A largely helical patch of protein offers few free backbone groups, so a binder has to work mostly with side chains. On this site in a bacterial DUF4326 domain-containing protein, those were a mixed set: an aromatic ring and several leucines lay among threonines and charges of both signs. The problem was to cover the greasy parts without stranding polar groups away from water or a partner.

The binder was a 116-residue nanobody, and residues are numbered sequentially along each chain, not by an antibody convention. All structures and binding effects here were computed, not measured in a laboratory.

Target sequence: MPERVQLSREKGWRMPANTVKVDRTNKRLGNPYNVGSVDPVTGRTITPELAVTLFKFLWAQTAFRPVFAPLLAEIRGKNLACWCKRGEPCHADVLLELANAEPDA

Starting nanobody: QVQLVESGGGLVQPRGSLRLSCAASGFLFRLFAMSWYRQAPGKEREMVSTISKNGRTTNYSDSVKGRFTISRDNAKNTVYLHMNSLKPEDTAVYYCNAEDNPGAPWGQGTQVTVSS

Structure prediction before any mutation:
């Protein structure tokens, strides 16, 4: 099963095979919602949790499927790497869900 | 464009029943937990019920527990609220919304009026 991978700067660390880096340097797959900013739509200060929630809603809108569907196809079945610590909110989990989700029965 | 449209409200006598519907469009409905809220005049909007994305987990406010049932049909992008044993205190405008979607616009709601 594809997994979220935490990036590391430790000596000797190497990214696993079959893994795509989706941190902020990735302009297509990175999370554009900046923690600490105020979201102009809701007026709320963006927490890490809200940043991921907004990312999920953005990628879930059907109007944007033509843009997002090819990107999801590129990452299907691959691990996704980001700097977020294990257990912390991360948009990589949203991408994993969208790219690899089975239809509900 | 993301849209939530509530319907099924009306005037009903005490101890009566109503079924509310909420039709969703413009987003992948099956990926979101859904909730019903209500707002009586002069009061804050309050949560009534929630349902998980697969429909297997539900929660209810104490004021409606045992009387209301939430359900969803992911094939129709619709969430329902079956209301039984209605009381005058249930009089309110009822709204649905997605729990994970703070940017989604609220619909116009549907008025439920329980006569005395």
């Amino acid at each position: 099963m594809p997994e979220r991978v935490q990036l590391s700067r430790e000596k000797g660390w190497r990214m696993p095979a079959n893994t795509v880096k989706v941190d902020r340097t990735n302009k297509r797959l990175g999370n554009p919602y900046n923690v600490g900013s105020v979201d102009p739509v809701t007026g709320r200060t963006i927490t890490p949790e809200l940043a991921v929630t907004l990312f999920k809603f953005l990628w879930a809108q059907t109007a944007f499927r033509p843009v997002f569907a090819p990107l999801l196809a590129e990452i299907r079945g691959k691990n996704l790497a980001c700097w977020c610590k294990r257990g912390e909110p991360c948009h990589a989990d949203v991408l994993l869900e969208l790219a690899n989700a089975e239809p509900d029965a | 464009q993301v849209q939530l449209v509530e319907s099924g409200g009306g005037l009903v006598q005490p101890r009566g029943s109503l079924r509310l519907s909420c039709a969703a469009s413009g987003f992948l409905f099956r990926l979101f937990a859904m909730s019903w809220y209500r707002q009586a005049p002069g009061k804050e909007r309050e949560m009534v019920s929630t349902i998980s994305k697969n429909g297997r987990t539900t929660n209810y406010s104490d004021s409606v527990k045992g009387r209301f049932t939430i359900s969803r049909d992911n094939a129709k992008n619709t969430v329902y609220l079956h209301m039984n044993s209605l009381k005058p205190e249930d009089t309110a405008v009822y709204y649905c919304n997605a729990e994970d979607n703070p940017g989604a616009p609220w619909g116009q709601g549907t008025q439920v009026t329980v006569s005395s």

In the starting model, the nanobody's first binding loop, CDR1, made backbone hydrogen bonds to the target's Lys56, Ala60 and Thr62. Framework residue Val2 rested against target Phe57 and Gln61, while Lys53 of CDR2 formed a salt bridge with target Glu97 despite lying near the like-charged Lys56. CDR3 reached target Thr42, Arg44, Leu50 and Phe57. Each step changed one nanobody residue and was compared with the baseline, the best design up to that point.

The first step, Phe32→Tyr in CDR1, left predicted affinity about the same. The phenylalanine had packed against the target's Lys56, Phe57 and Ala60, and tyrosine kept Lys56 and Ala60 but lost Phe57. Nanobody Val2 also let go of Gln61, while Leu31 gained contact with target Ala60, Glu97 and Leu98. These gains and losses may have cancelled, and the baseline kept phenylalanine.

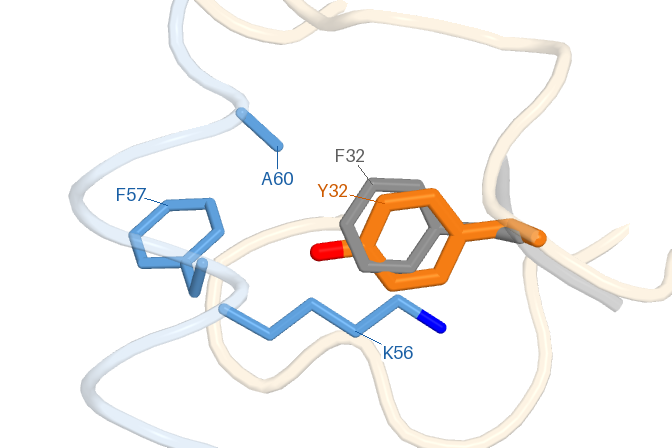
Phe32→Tyr beside target Lys56, Phe57 and Ala60, with the old side chain in gray, the new one in orange and target residues in blue. Each close-up shows one of several predicted models, with close polar atoms joined by dashes; the discussion ignores those that don't recur across predictions.

Pro102→Ile, in CDR3, was predicted to stabilize the complex. Proline had lain against target Thr42, Arg44 and Leu50, whereas isoleucine settled on the helix at Thr53, and the neighboring nanobody Asn101 left Phe57. Nothing in that exchange is an obvious gain. Proline's ring restricts the backbone, so removing it may have let the loop sit more comfortably. Ile102 joined the baseline.

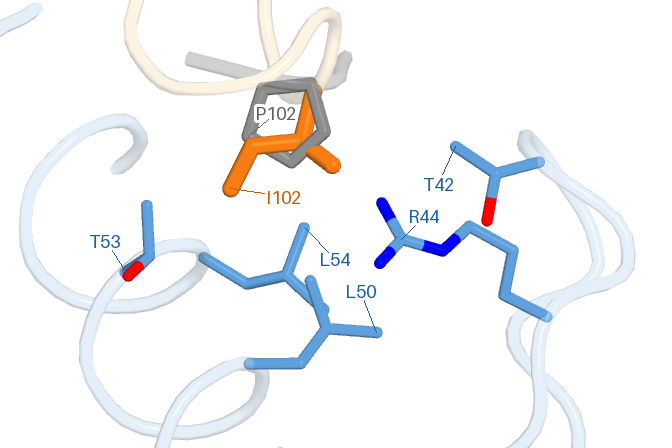
Pro102→Ile with target Thr42, Arg44, Leu50, Thr53 and Leu54.

With Gly26→Asn in CDR1, predicted affinity was lower. Both residues made the same backbone hydrogen bonds to target Thr62, so the contacts did not explain the loss. Glycine adopts backbone angles more freely than other residues, and perhaps made those bonds with less strain. It stayed.

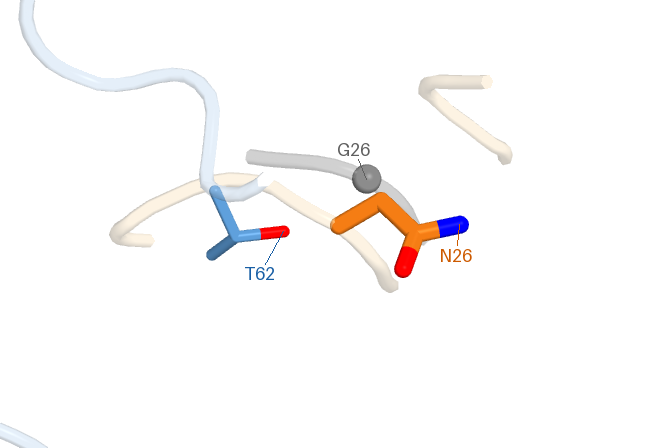
Gly26→Asn next to target Thr62.

Arg30→Ala, also in CDR1, had no appreciable effect on predicted affinity. The arginine had only grazed the target's Pro103, and alanine made no lasting contact. A long, charged side chain at the rim evidently contributed little, but trimming it brought no benefit either, so it was retained.

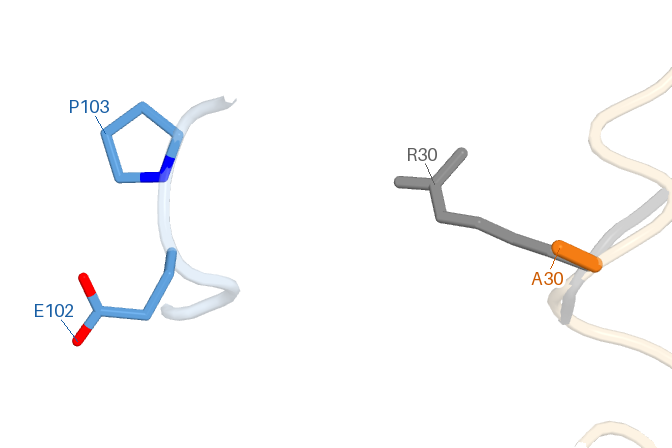
Arg30→Ala near the target's Glu102 and Pro103.

Ala33→Pro likewise left the modelled complex about as stable as before. Neither residue held a steady contact with the target, and this end of CDR1 apparently accommodated proline's rigid ring. The baseline did not move.

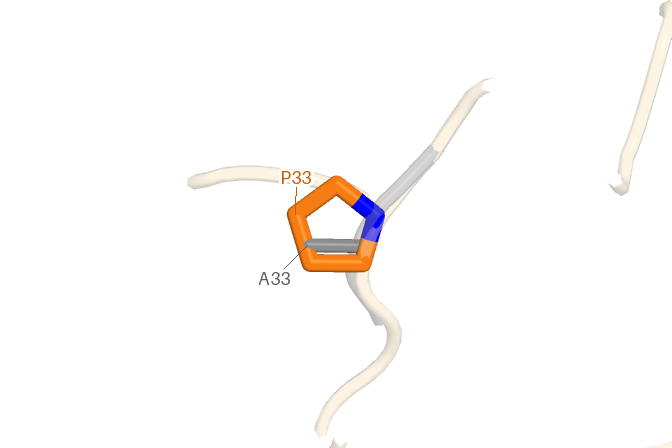
Ala33→Pro, with no target residue close enough to be drawn.

Phe32→Gly was predicted to destabilize the complex greatly. The ring that had covered target Lys56, Phe57 and Ala60 was gone, and the variant could not be placed on the target with confidence. Since tyrosine had been tolerated, the likely requirement was a large ring to fill this space, and perhaps to support the loop itself. Phe32 remained.

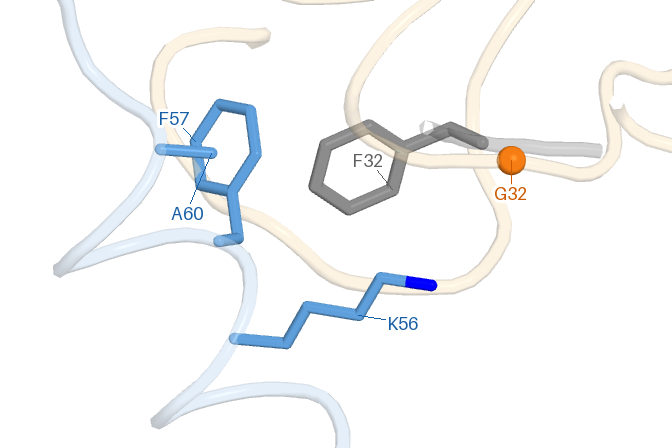
Phe32→Gly laid onto the earlier design's pose, with target Lys56, Phe57 and Ala60.

After Leu31→Arg, predicted affinity was far lower. Leucine had hydrogen-bonded through its backbone to target Lys56, but the arginine variant yielded no reliable binding arrangement to inspect. One possible cause was an added positive charge near Lys56, where nanobody Lys53 already sat and already paired with target Glu97. The change was dropped.

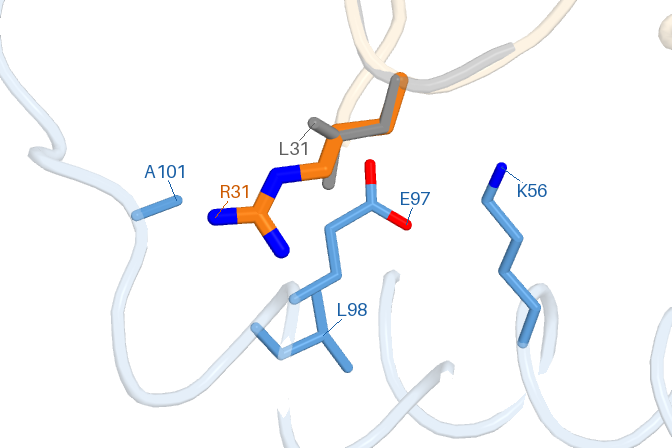
Leu31→Arg laid onto the earlier design's pose, with target Lys56, Glu97, Leu98 and Ala101.

At the same position, Leu31→Trp gave essentially unchanged predicted affinity. Tryptophan preserved the backbone bond to target Lys56 and spread across the target's Glu97, Leu98 and Pro103. The extra coverage earned nothing, so leucine stayed, but it suggested that arginine's trouble had been charge more than size.

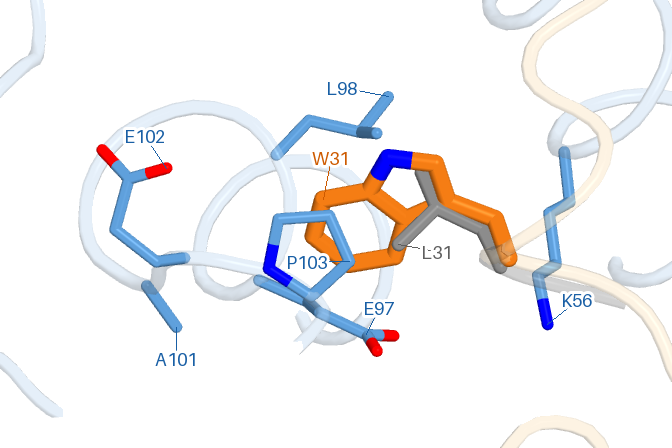
Leu31→Trp with the target's Lys56, Glu97, Leu98 and Pro103.

Back in CDR3, Ile102→Ser made little difference to predicted affinity. Isoleucine had packed on target Thr53, while serine touched Phe57 instead. That a small polar residue could match a branched hydrophobic one supported the idea that the earlier gain came mainly from removing proline. Isoleucine was kept.

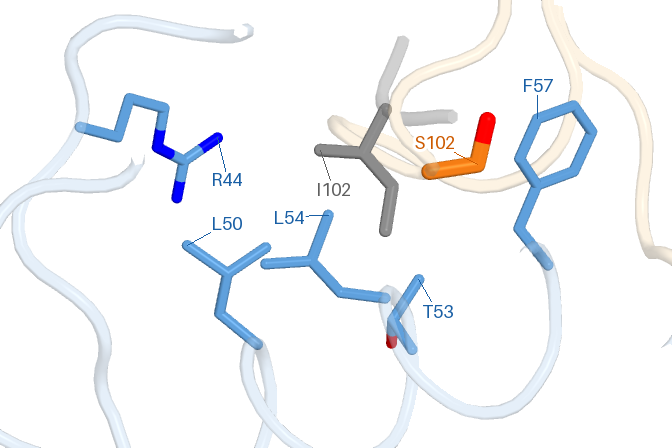
Ile102→Ser with target Arg44, Leu50, Thr53, Leu54 and Phe57.

Phe27→Pro, in CDR1, was predicted to destabilize the complex severely. In the baseline, Phe27 packed against target Phe57, one aromatic side chain on another. With proline, the model found no trustworthy docking position. This change both removed the aromatic ring and constrained the backbone, so it could not separate those causes, and it was discarded.

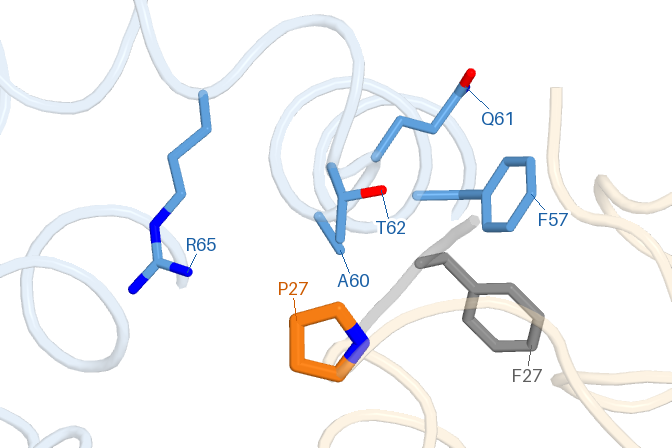
Phe27→Pro laid onto the earlier design's pose, with target Phe57, Ala60, Gln61, Thr62 and Arg65.

Leu31→Ile neither raised nor lowered predicted affinity appreciably. The backbone bond to target Lys56 survived, and isoleucine added packing against Lys56 and Glu97. Uncharged, hydrophobic side chains of quite different shapes thus seemed interchangeable here, and the baseline held on to leucine.

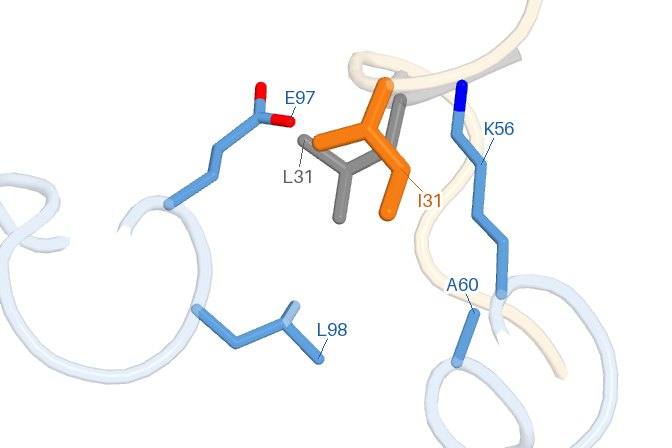
Leu31→Ile with target Lys56, Ala60, Glu97 and Leu98.

Phe27→Gly gave much lower predicted affinity. The side chain that had met target Phe57 was removed, and again no dependable arrangement of the complex emerged. Glycine is as flexible as proline is rigid, so their shared result pointed toward the missing phenyl ring. The change was not kept.

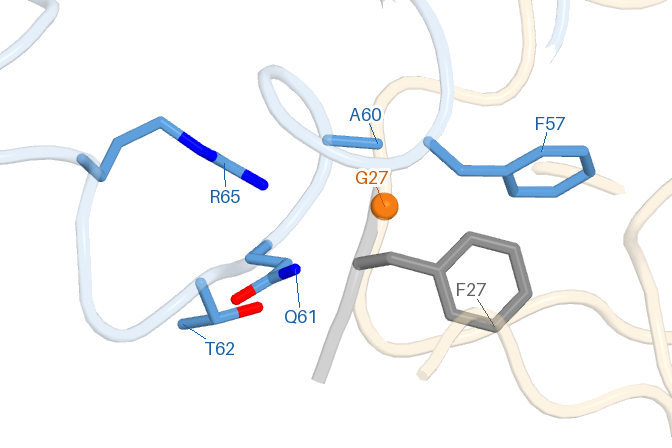
Phe27→Gly with target Phe57, Ala60, Gln61, Thr62 and Arg65.

For Phe27→Thr, too, predicted affinity was far lower. Threonine lost target Phe57 and only brushed Ala60, Gln61 and Thr62. Nanobody Val2 lost Gln61 and Gly26 lost part of its hydrogen bonding to Thr62, which Leu31's new packing on target Ala60, Glu97 and Leu98 did not offset. Phenylalanine stayed, its bulk probably serving both to engage Phe57 and to position the neighboring backbone.

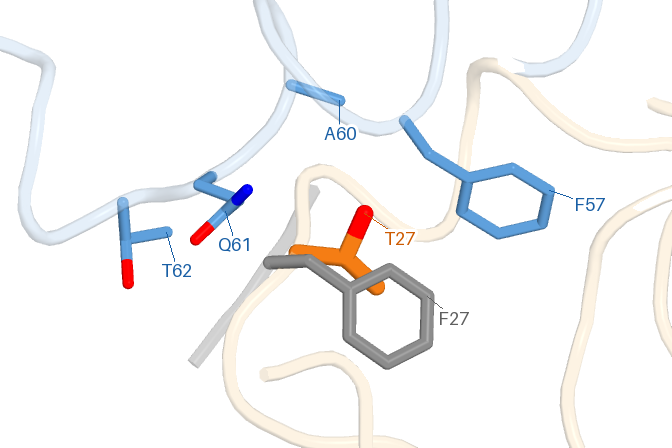
Phe27→Thr with target Phe57, Ala60, Gln61 and Thr62.

Gly103→Tyr, in CDR3, was predicted to destabilize the complex. Glycine had made only glancing contact with target Phe57. Tyrosine packed against the target's Val41, Thr42, Leu54 and Phe57 and hydrogen-bonded to Asp39, and nanobody Leu31 picked up Glu97. However, nanobody Phe27 lost its hold on Phe57. The rigid new ring may have disrupted a more valuable contact than any it made, and the change was set aside.

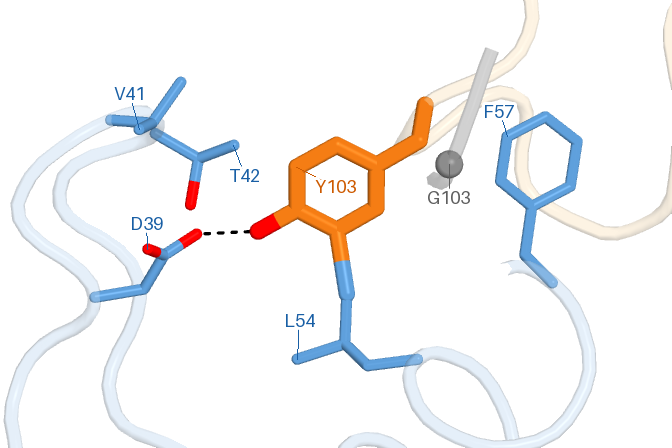
Gly103→Tyr with target Asp39, Val41, Thr42, Leu54 and Phe57.

With Gly103→Met, predicted affinity was higher. Methionine turned glycine's light touch on target Phe57 into real packing, without displacing nanobody Phe27. Nanobody Asp100 also gained a hydrogen bond and packing with target Thr53. An unbranched, flexible hydrophobic chain could plausibly mold itself to the aromatic ring where tyrosine could not fit so easily. Met103 joined Ile102 in the baseline.

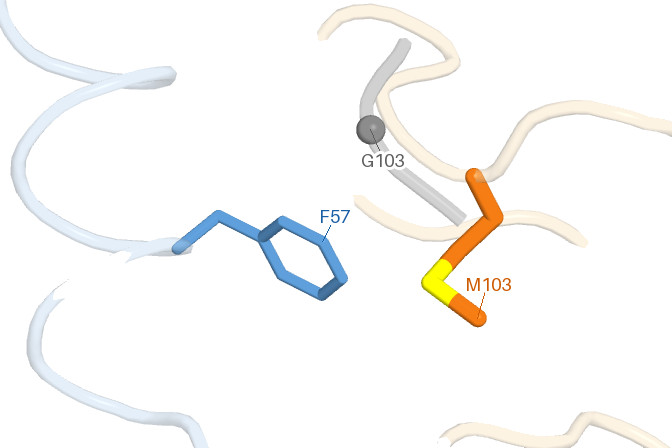
Gly103→Met beside target Phe57, with the old binder laid onto the new pose.

In CDR1, Leu28→Met left predicted affinity roughly level. Like leucine, methionine packed on target Ala60 and made a backbone-to-backbone hydrogen bond with it. It also reached target Leu98, to no evident advantage, and was not carried forward.

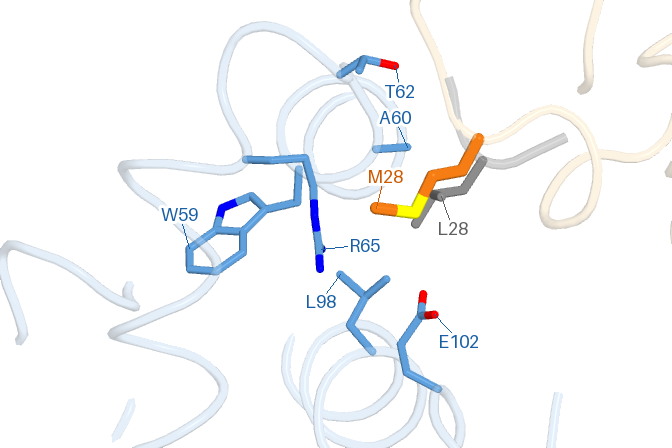
Leu28→Met with target Trp59, Ala60, Thr62 and Leu98.

Leu28→Asn was also about neutral for the predicted stability of the complex. The polar asparagine retained both the backbone bond and the packing at target Ala60. Side-chain hydrophobicity therefore seemed to matter little at this position, and leucine remained.

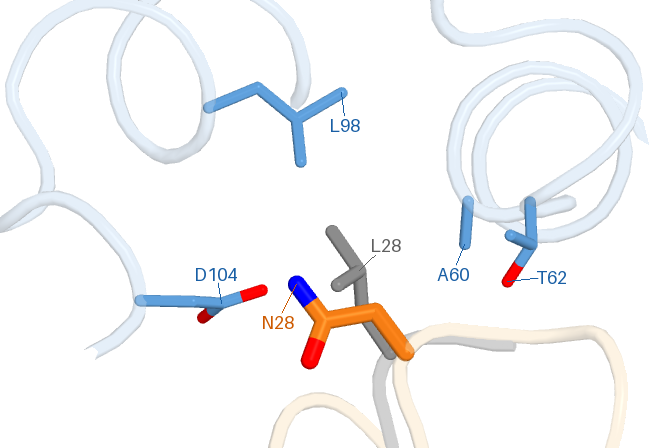
Leu28→Asn with target Ala60, Thr62, Leu98 and Asp104.

Leu28→Pro was predicted to destabilize the complex sharply, and the model could not settle on a convincing placement. Leucine, methionine and asparagine had all shared the backbone bond to target Ala60. Proline has no amide hydrogen to donate and limits backbone geometry, either of which could have broken that bond. It was rejected.

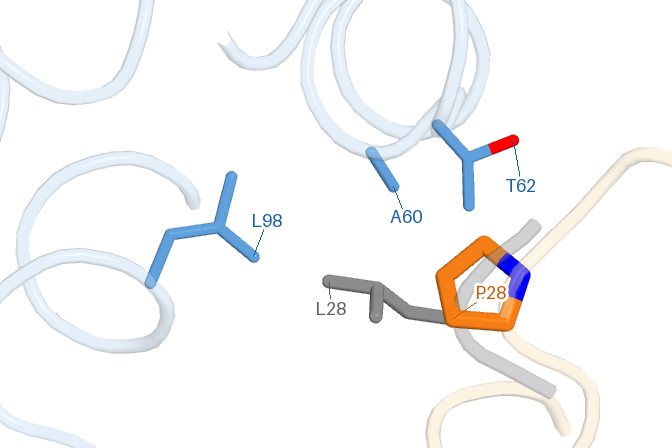
Leu28→Pro laid onto the earlier design's pose, with target Ala60, Thr62 and Leu98.

Glu99→Tyr, in CDR3, resulted in lower predicted affinity. Glutamate had packed against target Thr53 and formed a salt bridge with Lys56, while tyrosine made no persistent contact. Nanobody Asp100 also lost its hydrogen bonds to target Arg44 and Thr53, and Ile102 lost the contact it by then had with Phe57. The charge pair probably helped anchor this stretch of loop, and Glu99 was retained.

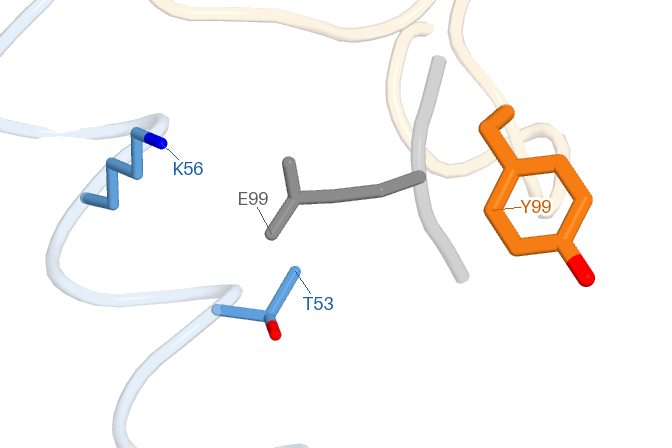
Glu99→Tyr with target Thr53 and Lys56.

The best design overall carried Pro102→Ile/Gly103→Met. Its predicted affinity was much higher than that of the starting nanobody, although confidence in the modelled interface was only moderate.

Final nanobody: QVQLVESGGGLVQPRGSLRLSCAASGFLFRLFAMSWYRQAPGKEREMVSTISKNGRTTNYSDSVKGRFTISRDNAKNTVYLHMNSLKPEDTAVYYCNAEDNIMAPWGQGTQVTVSS

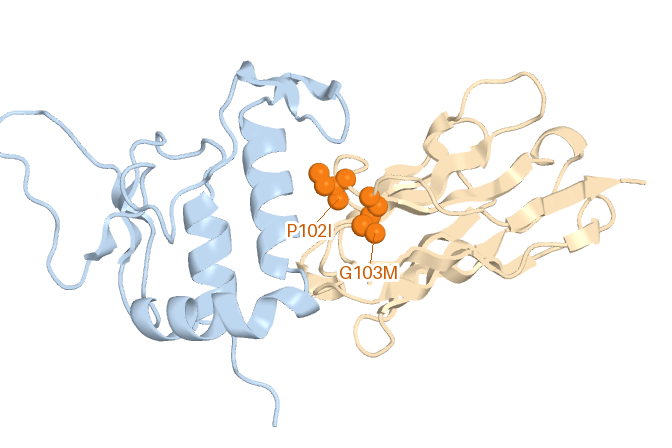
The whole final complex, with the target in pale blue, the nanobody in pale orange and the side chains that differ from the start as orange spheres.

Taken together, the predictions favored a binder that surrounds target Phe57 with hydrophobic side chains: phenylalanine at nanobody position 27, an aromatic ring at 32 and a flexible methionine at 103, with Val2 and Ile102 alongside. Position 102 did as well with serine, so avoiding proline there seemed to matter more than bulk. The polar side of the site favored an acidic residue at nanobody 99 opposite target Lys56, backed by Asp100's hydrogen bonds to target Arg44 and Thr53.

The predictions also favored an intact CDR1 backbone against target Lys56, Ala60 and Thr62, with glycine at nanobody 26, a residue other than proline at 28 and an uncharged hydrophobic side chain at 31. Positions 30 and 33 tolerated the changes tried. The models argued against shrinking the rings at 27 or 32, placing arginine at 31, or introducing tyrosine at 99 or 103, and they gave little reward for extra contacts around target Glu97 and Leu98.